The target was a bacterial STAS domain-containing protein: MITAKFENMGTYGIISVEGEVNILNNNEFKSIFNEAFNAGQYKIVVNFSKTTYIDSSAISVIISARNTIVSKNGVITFCNLPVTIEKVFGIIGFKGVVNFFKTIEEAVAFIESK

The starting antibody Fv, with VH and VL each numbered sequentially: VH: QVQLKESGPGLVAPSQSLSITCTVSGFSLSDDGVSWIRQPPGKGLEWLGVIDQFGSTEYNSAFLSRLSISKDNSKSQVFLKMNSLQTDDTAIYYCVRDSSEGMGVWGAGTTVTVSS VL: DVLMTQTPLSLPVSLGDQASISCRSSQSLVYMLGITLLEWYLQKPGQSPQLLIYKVSNRASGVPDRFSGSGSGTDFTLKINRVEAEDLGLYYCFQSASETYTFGGGTKLEIK

In silico complex, binder last:
Amino acid sequence: MITAKFENMGTYGIISVEGEVNILNNNEFKSIFNEAFNAGQYKIVVNFSKTTYIDSSAISVIISARNTIVSKNGVITFCNLPVTIEKVFGIIGFKGVVNFFKTIEEAVAFIESK
Amino acid sequence: QVQLKESGPGLVAPSQSLSITCTVSGFSLSDDGVSWIRQPPGKGLEWLGVIDQFGSTEYNSAFLSRLSISKDNSKSQVFLKMNSLQTDDTAIYYCVRDSSEGMGVWGAGTTVTVSS
Amino acid sequence: DVLMTQTPLSLPVSLGDQASISCRSSQSLVYMLGITLLEWYLQKPGQSPQLLIYKVSNRASGVPDRFSGSGSGTDFTLKINRVEAEDLGLYYCFQSASETYTFGGGTKLEIK
């Protein structure tokens, strides 16, 4: 099973992802974003520090979540990308589409400046 | 023009530590990673590790206990530190821009000799 | 770690010949999203290595079209259609699909 959780910090939310995100569990990944949206939170930091694998279904969930967030004038940021995930995002050109930071602290600082 | 330049000690005694500085120009360390690679005399290439644009690292498992890579984006510098050097650590050490399209730009390398 | 086996170790040629270098990996080099992370490098005498091919078959900027890469999974080939004097040197395959990135042992392309 994927381990993912949403924590609402008030002015922003944190989604933490652990393990593999693939076609077998992408509904669980999608449901964590929906949990944040149901709480009315559209300023979101996604922490990838323990994410080991992603596939095209995971990318589709991220793009869909980003589109929803942007439509609500929100902000989505990503942080703590392992080398393996950063490499994938570089290869597919994803770094030009969304904001990435080394640490949660940097990602939160960006969100709070908006 | 993208460039990388290694600066190292040249000669190091056995059991001591190696420190090499890679100074980059023509690209930002916040946009691309840097790999370290060495080549012992008359031998092939050996990848040591990488530091990505976010500062995350991966190391060759054979060096994990004695190797560290760090950087200072504001100084455009990447640092290699290797502990417990032995004579078979004698090599040319390269720093290399590591991007999604491969290792396209290499430094000229710096020779490190480990000898008593 | 992924073992990269190159054959031949030495490849003597005449200028204008076609040359073919093989690289076999001990496990699949297919990475996330189906991307295969296999590269080829040339080290000319007295120089730093230079990138020729990335992702199996993509030529790096400035690399002549006489160089081509092919293969999949664990078996890969670099082909040089008409060898020129500037092509002589050591060729390395390289994988970055695993935690420890590894080079092949090298193939020396040299004049007969």
């Amino acid at each position: 099973m994927i381990t993912a959780k949403f924590e609402n910090m008030g002015t922003y939310g944190i989604i933490s992802v652990e393990g593999e995100v693939n076609i077998l569990n992408n509904n669980e990944f999608k449901s964590i974003f929906n949990e944040a949206f149901n709480a009315g939170q559209y300023k979101i930091v996604v922490n990838f520090s323990k994410t080991t694998y992603i596939d095209s279904s995971a990318i589709s969930v991220i793009i869909s979540a980003r589109n929803t967030i942007v439509s609500k004038n929100g902000v989505i940021t990503f942080c703590n990308l392992p080398v393996t995930i950063e490499k994938v995002f570089g290869i597919i050109g994803f770094k030009g589409v969304v904001n990435f930071f080394k640490t949660i602290e940097e990602a939160v600082a960006f969100i709070e400046s908006k | 023009q993208v460039q990388l330049k290694e600066s190292g000690p040249g000669l190091v005694a056995p059991s001591q530590s190696l420190s090499i500085t890679c100074t980059v120009s023509g690209f930002s360390l916040s946009d691309d990673g840097v790999s370290w690679i060495r080549q012992p005399p008359g031998k092939g290439l050996e990848w040591l590790g990488v530091i990505d644009q976010f500062g995350s690292t991966e190391y060759n498992s054979a060096f994990l206990s004695r190797l560290s890579i760090s950087k200072d984006n504001s100084k455009s510098q990447v640092f290699l530190k290797m502990n417990s050097l032995q004579t078979d650590d004698t090599a040319i050490y390269y720093c290399v821009r590591d991007s999604s399209e491969g290792m396209g730009v290499w430094g000229a390398g710096t020779t490190v000799t480990v000898s008593s | 770690d992924v073992l990269m086996t190159q054959t031949p170790l030495s490849l003597p040629v005449s200028l204008g010949d076609q040359a073919s270098i093989s690289c076999r990996s001990s496990q699949s080099l297919v990475y996330m999203l189906g991307i295969t992370l296999l590269e080829w490098y040339l080290q000319k005498p007295g120089q730093s290595p230079q990138l020729l091919i990335y992702k199996v078959s993509n030529r790096a900027s400035g690399v002549p079209d006489r160089f081509s890469g092919s293969g999949s999974g664990t078996d890969f080939t670099l082909k040089i259609n008409r060898v020129e004097a500037e092509d002589l040197g050591l060729y390395y395959c390289f994988q970055s699909a695993s935690e420890t990135y590894t080079f092949g042992g090298g193939t020396k392309l040299e004049i007969k």

Nothing was measured; all structures and outcomes here are computational predictions.

## Design 1: VH 58 and VL 31

It seemed that VH glutamate 58 to leucine, with VL tyrosine 31 to phenylalanine, left predicted affinity higher. VH Leu58 kept the contact with target Val83, a hydrophobic partner probably better matched by leucine than by a carboxylate. VL Phe31, in CDR-L1, gave up a hydrogen bond to the target's Thr84 backbone but still lay against Thr84, Lys87 and Val88. This design became the template, the basis for further mutations.

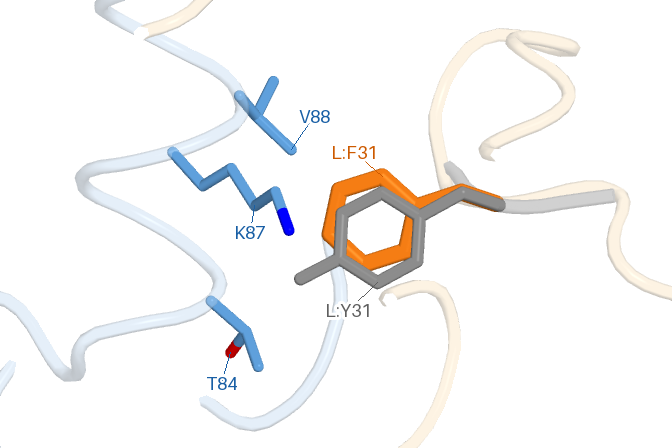
VL tyrosine 31 to phenylalanine, with the old side chain gray, the new one orange and target Thr84, Lys87 and Val88 blue. The close-ups each come from a single predicted structure, whose polar contacts are dashed; the text counts only contacts that most of the models share.

## Design 2: VH 53 and VL 31

In the variant with VH glutamine 53 to tyrosine and VL phenylalanine 31 to tyrosine, the modelled interaction was weakened. VH Tyr53 touched target Glu86, Lys95 and Phe100 but lost glutamine's hydrogen bond to Glu86. VL Tyr31 regained its bond to the target's Thr84 backbone, which apparently did not rescue the pair. The template stayed.

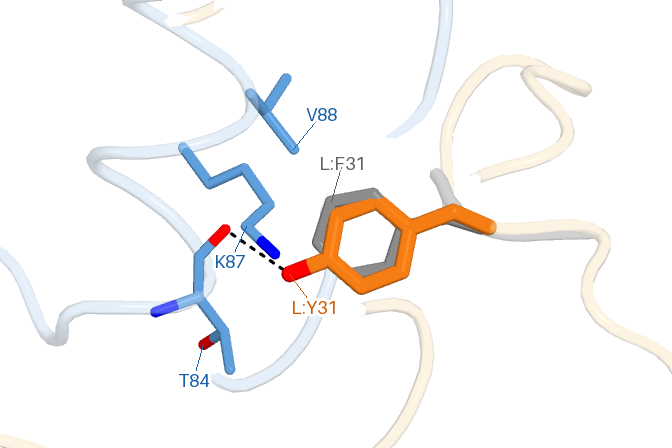
VL phenylalanine 31 to tyrosine, beside target Thr84, Lys87 and Val88.

## Design 3: VL 31 and 35

For VL phenylalanine 31 to tryptophan with VL isoleucine 35 to methionine, predicted affinity declined sharply. The original residues had rested on the target helix bearing Lys87, Val88 and Ile91. The indole may have been too bulky there, but the variant could not be placed reliably, so its contacts offered no explanation.

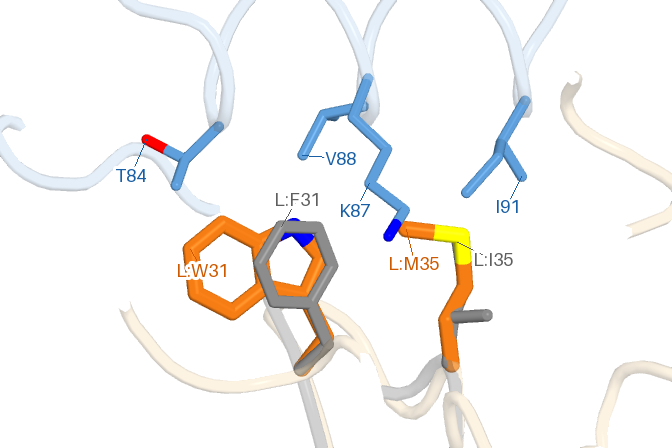
VL phenylalanine 31 to tryptophan and isoleucine 35 to methionine, overlaid on the template's pose near target Thr84, Lys87, Val88 and Ile91.

## Design 4: VH 52 and 54

The prediction was that VH aspartate 52 to leucine, with VH phenylalanine 54 to asparagine, strengthened binding. In CDR-H2, Asp52 had sat close to target Glu86; leucine removed that like-charge pairing and packed against both Glu86 and Lys87. VH Asn54 stayed on target Phe100 and hydrogen-bonded to its backbone, while its own backbone bonded to Glu86. Either mutation could have helped, despite hydrogen bonds lost at VH Gln53 and Ser56. Both entered the template.

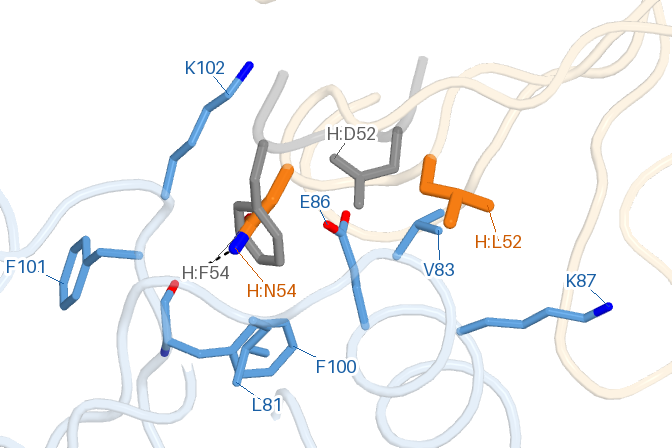
VH aspartate 52 to leucine and phenylalanine 54 to asparagine, near target Glu86, Lys87 and Phe100.

## Design 5: VH 100 and VL 35

It seemed that VH serine 100 to tyrosine, with VL isoleucine 35 to leucine, left predicted affinity lower. VH Tyr100, in CDR-H3, touched target Ile91 just as serine had, while VL Leu35 settled against Ile91, which isoleucine had only grazed. These contacts did not explain the loss, and the template stayed.

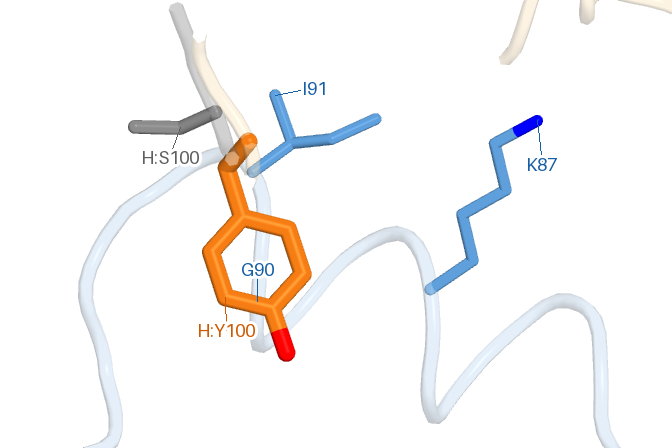
VH serine 100 to tyrosine, beside target Lys87, Gly90 and Ile91.

## Design 6: VH 54 and VL 56

In the variant with VH asparagine 54 to leucine and VL valine 56 to alanine, the modelled interaction was strengthened. VH Leu54 lost asparagine's hydrogen bond to target Phe100, kept the backbone bond to Glu86, and nestled among Leu81, Glu86, Phe100, Phe101 and Lys102. VH Gln53 and Gly55 gained hydrogen bonds to target Glu86, and VL Lys55 to the Ile91 backbone.

Neither residue at VL 56 made lasting contact, so leucine's fit to this partly hydrophobic patch was the likelier cause, though an indirect effect of alanine remained possible. Both mutations joined the template.

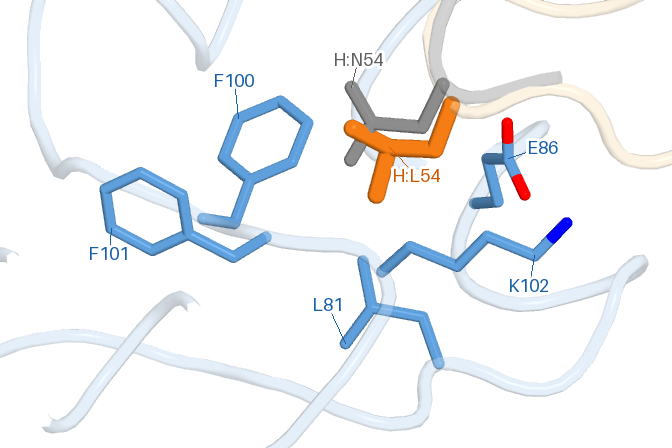
VH asparagine 54 to leucine, among target Leu81, Glu86, Phe100, Phe101 and Lys102.

## Design 7: VH 54 and VL 33

For VH leucine 54 to phenylalanine with VL leucine 33 to phenylalanine, predicted affinity declined. VL Phe33 added target Ile54 and Ser56 to leucine's partners, Asp55, Ile59, Val88 and Ile92. VH Phe54, however, no longer reached target Phe101 or Lys102, perhaps because a flat ring fitted less well. The template stayed.

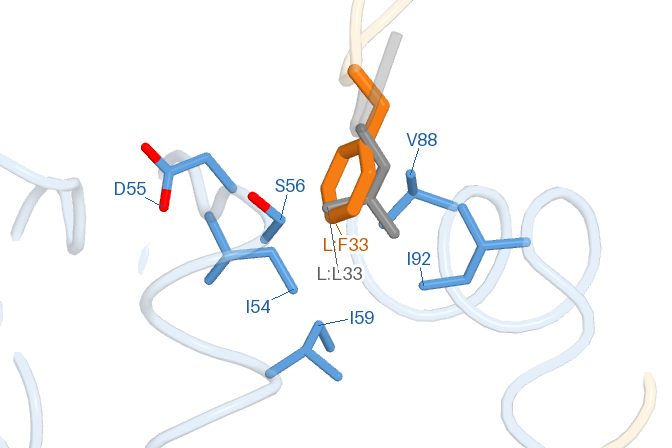
VL leucine 33 to phenylalanine, among target Ile54, Asp55, Ser56, Ile59, Val88 and Ile92.

## Design 8: VH 54 and VL 101

The prediction was that VH leucine 54 to phenylalanine, with VL tyrosine 101 to histidine, greatly weakened binding. VH Phe54 retained only target Glu86 and Phe100. In CDR-L3, the smaller His101 kept tyrosine's hydrogen bond to target Lys87 but not its packing. Both sites lost contact, so neither could take the blame alone.

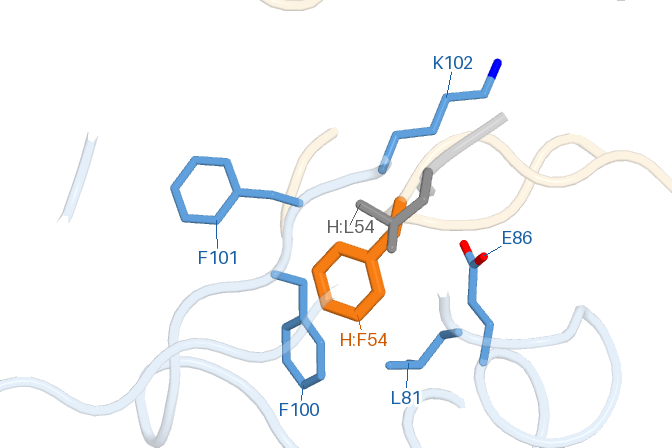
VH leucine 54 to phenylalanine, near target Leu81, Glu86, Phe100, Phe101 and Lys102.

## Design 9: VH 54 and VL 32

It seemed that VH leucine 54 to phenylalanine, with VL methionine 32 to glutamate, left predicted affinity far lower. VH Phe54 again missed target Phe101 and Lys102. VL Met32 had lain against target Tyr53, Ile54, Ile85 and Val88; glutamate kept only Val88 and hydrogen-bonded to Ser56. A charge on this hydrophobic surface probably added to the cost.

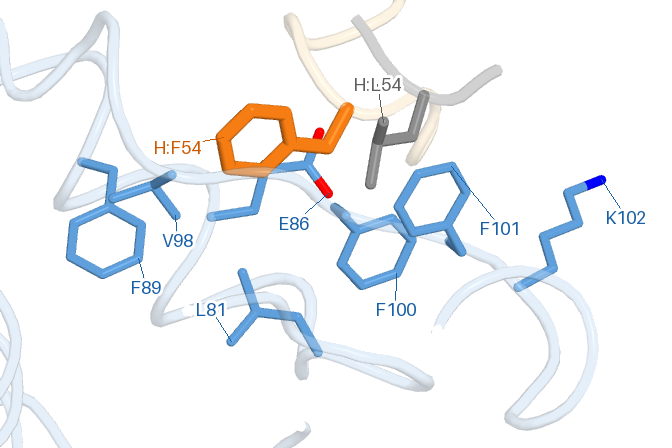
VH leucine 54 to phenylalanine, with target Leu81, Glu86, Phe89, Val98 and Phe100 nearby.

## Design 10: VH 31 and VL 101

In the variant with VH aspartate 31 to tryptophan and VL tyrosine 101 to glutamine, the modelled interaction was roughly preserved. VH Trp31, in CDR-H1, leaned on target Lys95 as aspartate had. VL Gln101 scarcely reached target Lys87, suggesting that tyrosine's hydrogen bond was dispensable. Neither mutation was kept.

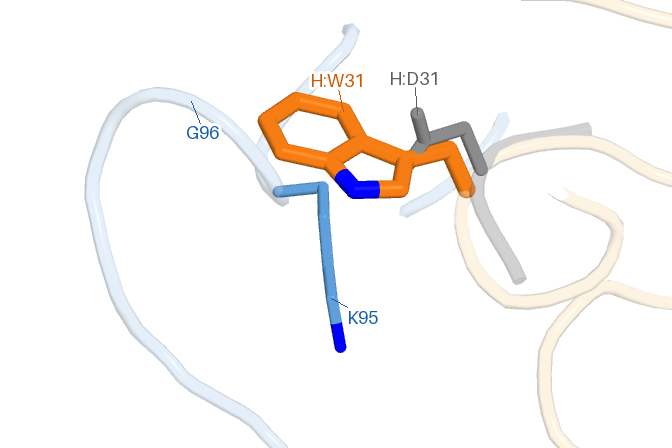
VH aspartate 31 to tryptophan, beside target Lys95 and Gly96.

## Design 11: VH 54 and VL 98

For VH leucine 54 to isoleucine with VL serine 98 to lysine, predicted affinity declined. VH Ile54 lost target Phe101 and Lys102, hinting that branching mattered as well as hydrophobicity. VL Ser98 had brushed target Lys87, whereas lysine, of like charge, found no stable partner. A new salt bridge from VH Asp31 to target Lys95 did not compensate.

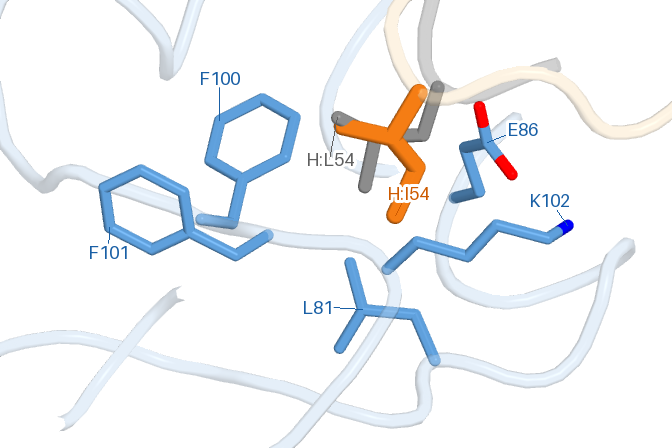
VH leucine 54 to isoleucine, near target Leu81, Glu86, Phe100, Phe101 and Lys102.

## Design 12: VH 52 and 54

The prediction was that VH leucine 52 to phenylalanine, with VH leucine 54 to phenylalanine, greatly weakened binding. VH Phe52 added target Val83, but Phe54 lost Leu81, Phe101 and Lys102. Hydrogen bonds from VH Gln53 and VL Lys55 to the target backbone also vanished. Two nearby rings may have crowded CDR-H2.

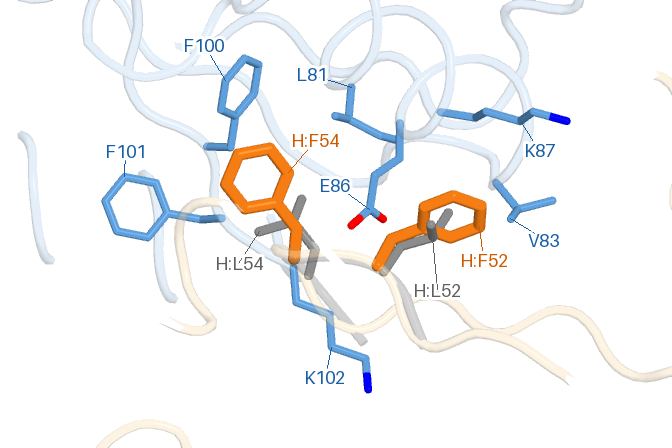
VH leucines 52 and 54 to phenylalanine, near target Leu81, Val83, Glu86, Lys87 and Phe100.

## Design 13: VH 31 and VL 32

It seemed that VH aspartate 31 to glutamine, with VL methionine 32 to phenylalanine, left predicted affinity about where it was. VH Gln31 bonded to target Lys95 through its backbone. VL Phe32 exchanged target Tyr53 and Ile85 for Asp55 and Ser56, keeping Ile54 and Val88, so this surface appeared to tolerate another hydrophobic shape. The template stayed.

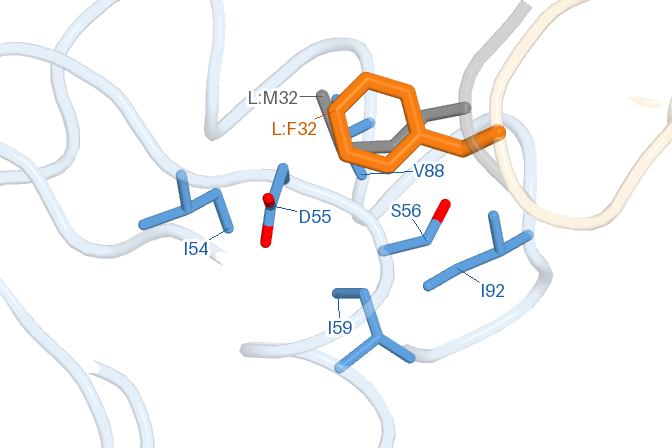
VL methionine 32 to phenylalanine, with the old binder overlaid on the new pose, near target Ile54, Asp55, Ser56 and Val88.

## Design 14: VL 37 and 101

In the variant with VL leucine 37 to alanine and VL tyrosine 101 to methionine, the modelled interaction was largely preserved. VL Ala37 let go of target Ile91, and Met101 lay along Lys87 without a hydrogen bond. New contacts, including VH Leu58 with target Lys87, may have offset the losses. Neither mutation was kept.

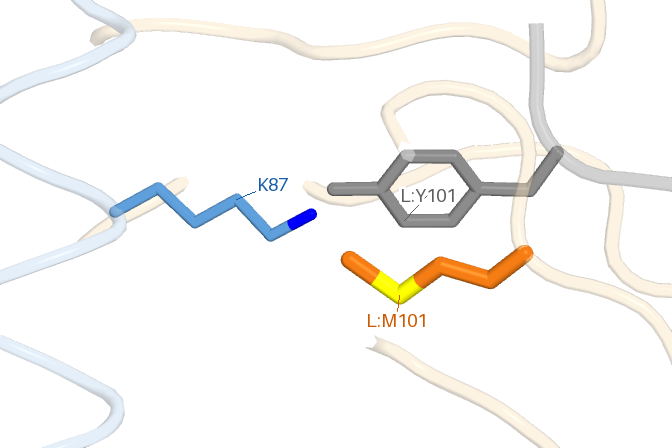
VL tyrosine 101 to methionine, beside target Lys87.

## Design 15: VH 54 and 100

For VH leucine 54 to tyrosine with VH serine 100 to arginine, predicted affinity declined. VH Tyr54 held only target Glu86 and Phe100, another ring covering less than leucine had. VH Arg100, like serine, touched just target Ile91, which offered its charge no partner.

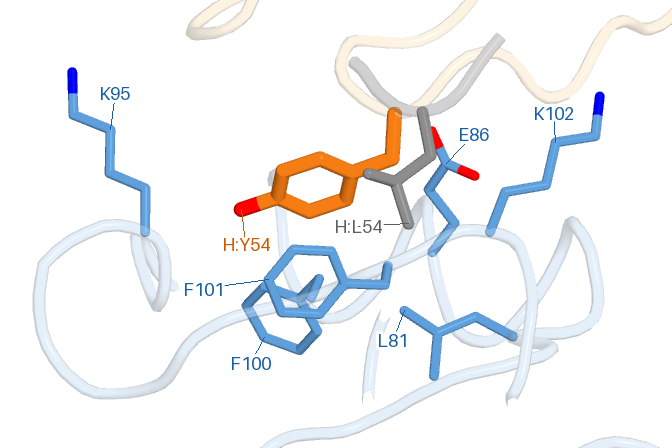
VH leucine 54 to tyrosine, near target Leu81, Glu86, Phe100, Phe101 and Lys102.

## What the predictions favored

Design 6 was the best overall, with a confidently modelled interface and predicted binding far better than the start. It carried VH Leu52, Leu54 and Leu58, and VL Phe31 and Ala56: VH: QVQLKESGPGLVAPSQSLSITCTVSGFSLSDDGVSWIRQPPGKGLEWLGVILQLGSTLYNSAFLSRLSISKDNSKSQVFLKMNSLQTDDTAIYYCVRDSSEGMGVWGAGTTVTVSS VL: DVLMTQTPLSLPVSLGDQASISCRSSQSLVFMLGITLLEWYLQKPGQSPQLLIYKASNRASGVPDRFSGSGSGTDFTLKINRVEAEDLGLYYCFQSASETYTFGGGTKLEIK

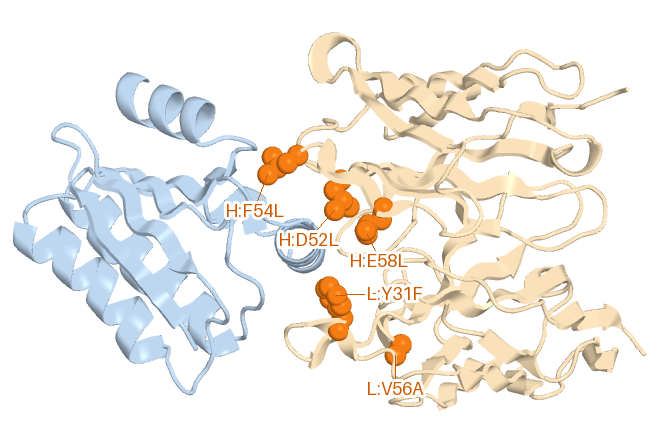
The final complex, with the target pale blue, the binder pale orange and side chains that differ from the start as orange spheres.

Because mutations came in pairs, preferences at single positions remained inferences. Around target Leu81, Val83, Glu86 and Phe100, the predictions favored leucines at VH 52, 54 and 58, with neighboring residues hydrogen-bonding to Glu86. On target Ile54, Val88, Ile91 and Ile92, they favored a hydrophobic CDR-L1: Phe31, methionine or phenylalanine at 32, and Leu33. Target Lys87 took hydrogen bonds from VL Ser96 and Tyr101, although VL 101, like VH 31, tolerated some substitutions.

The predictions argued against an acid beside target Glu86 or at VL 32, rings at VH 52 or 54, isoleucine at VH 54, and bulky residues at VH 100 or tryptophan at VL 31.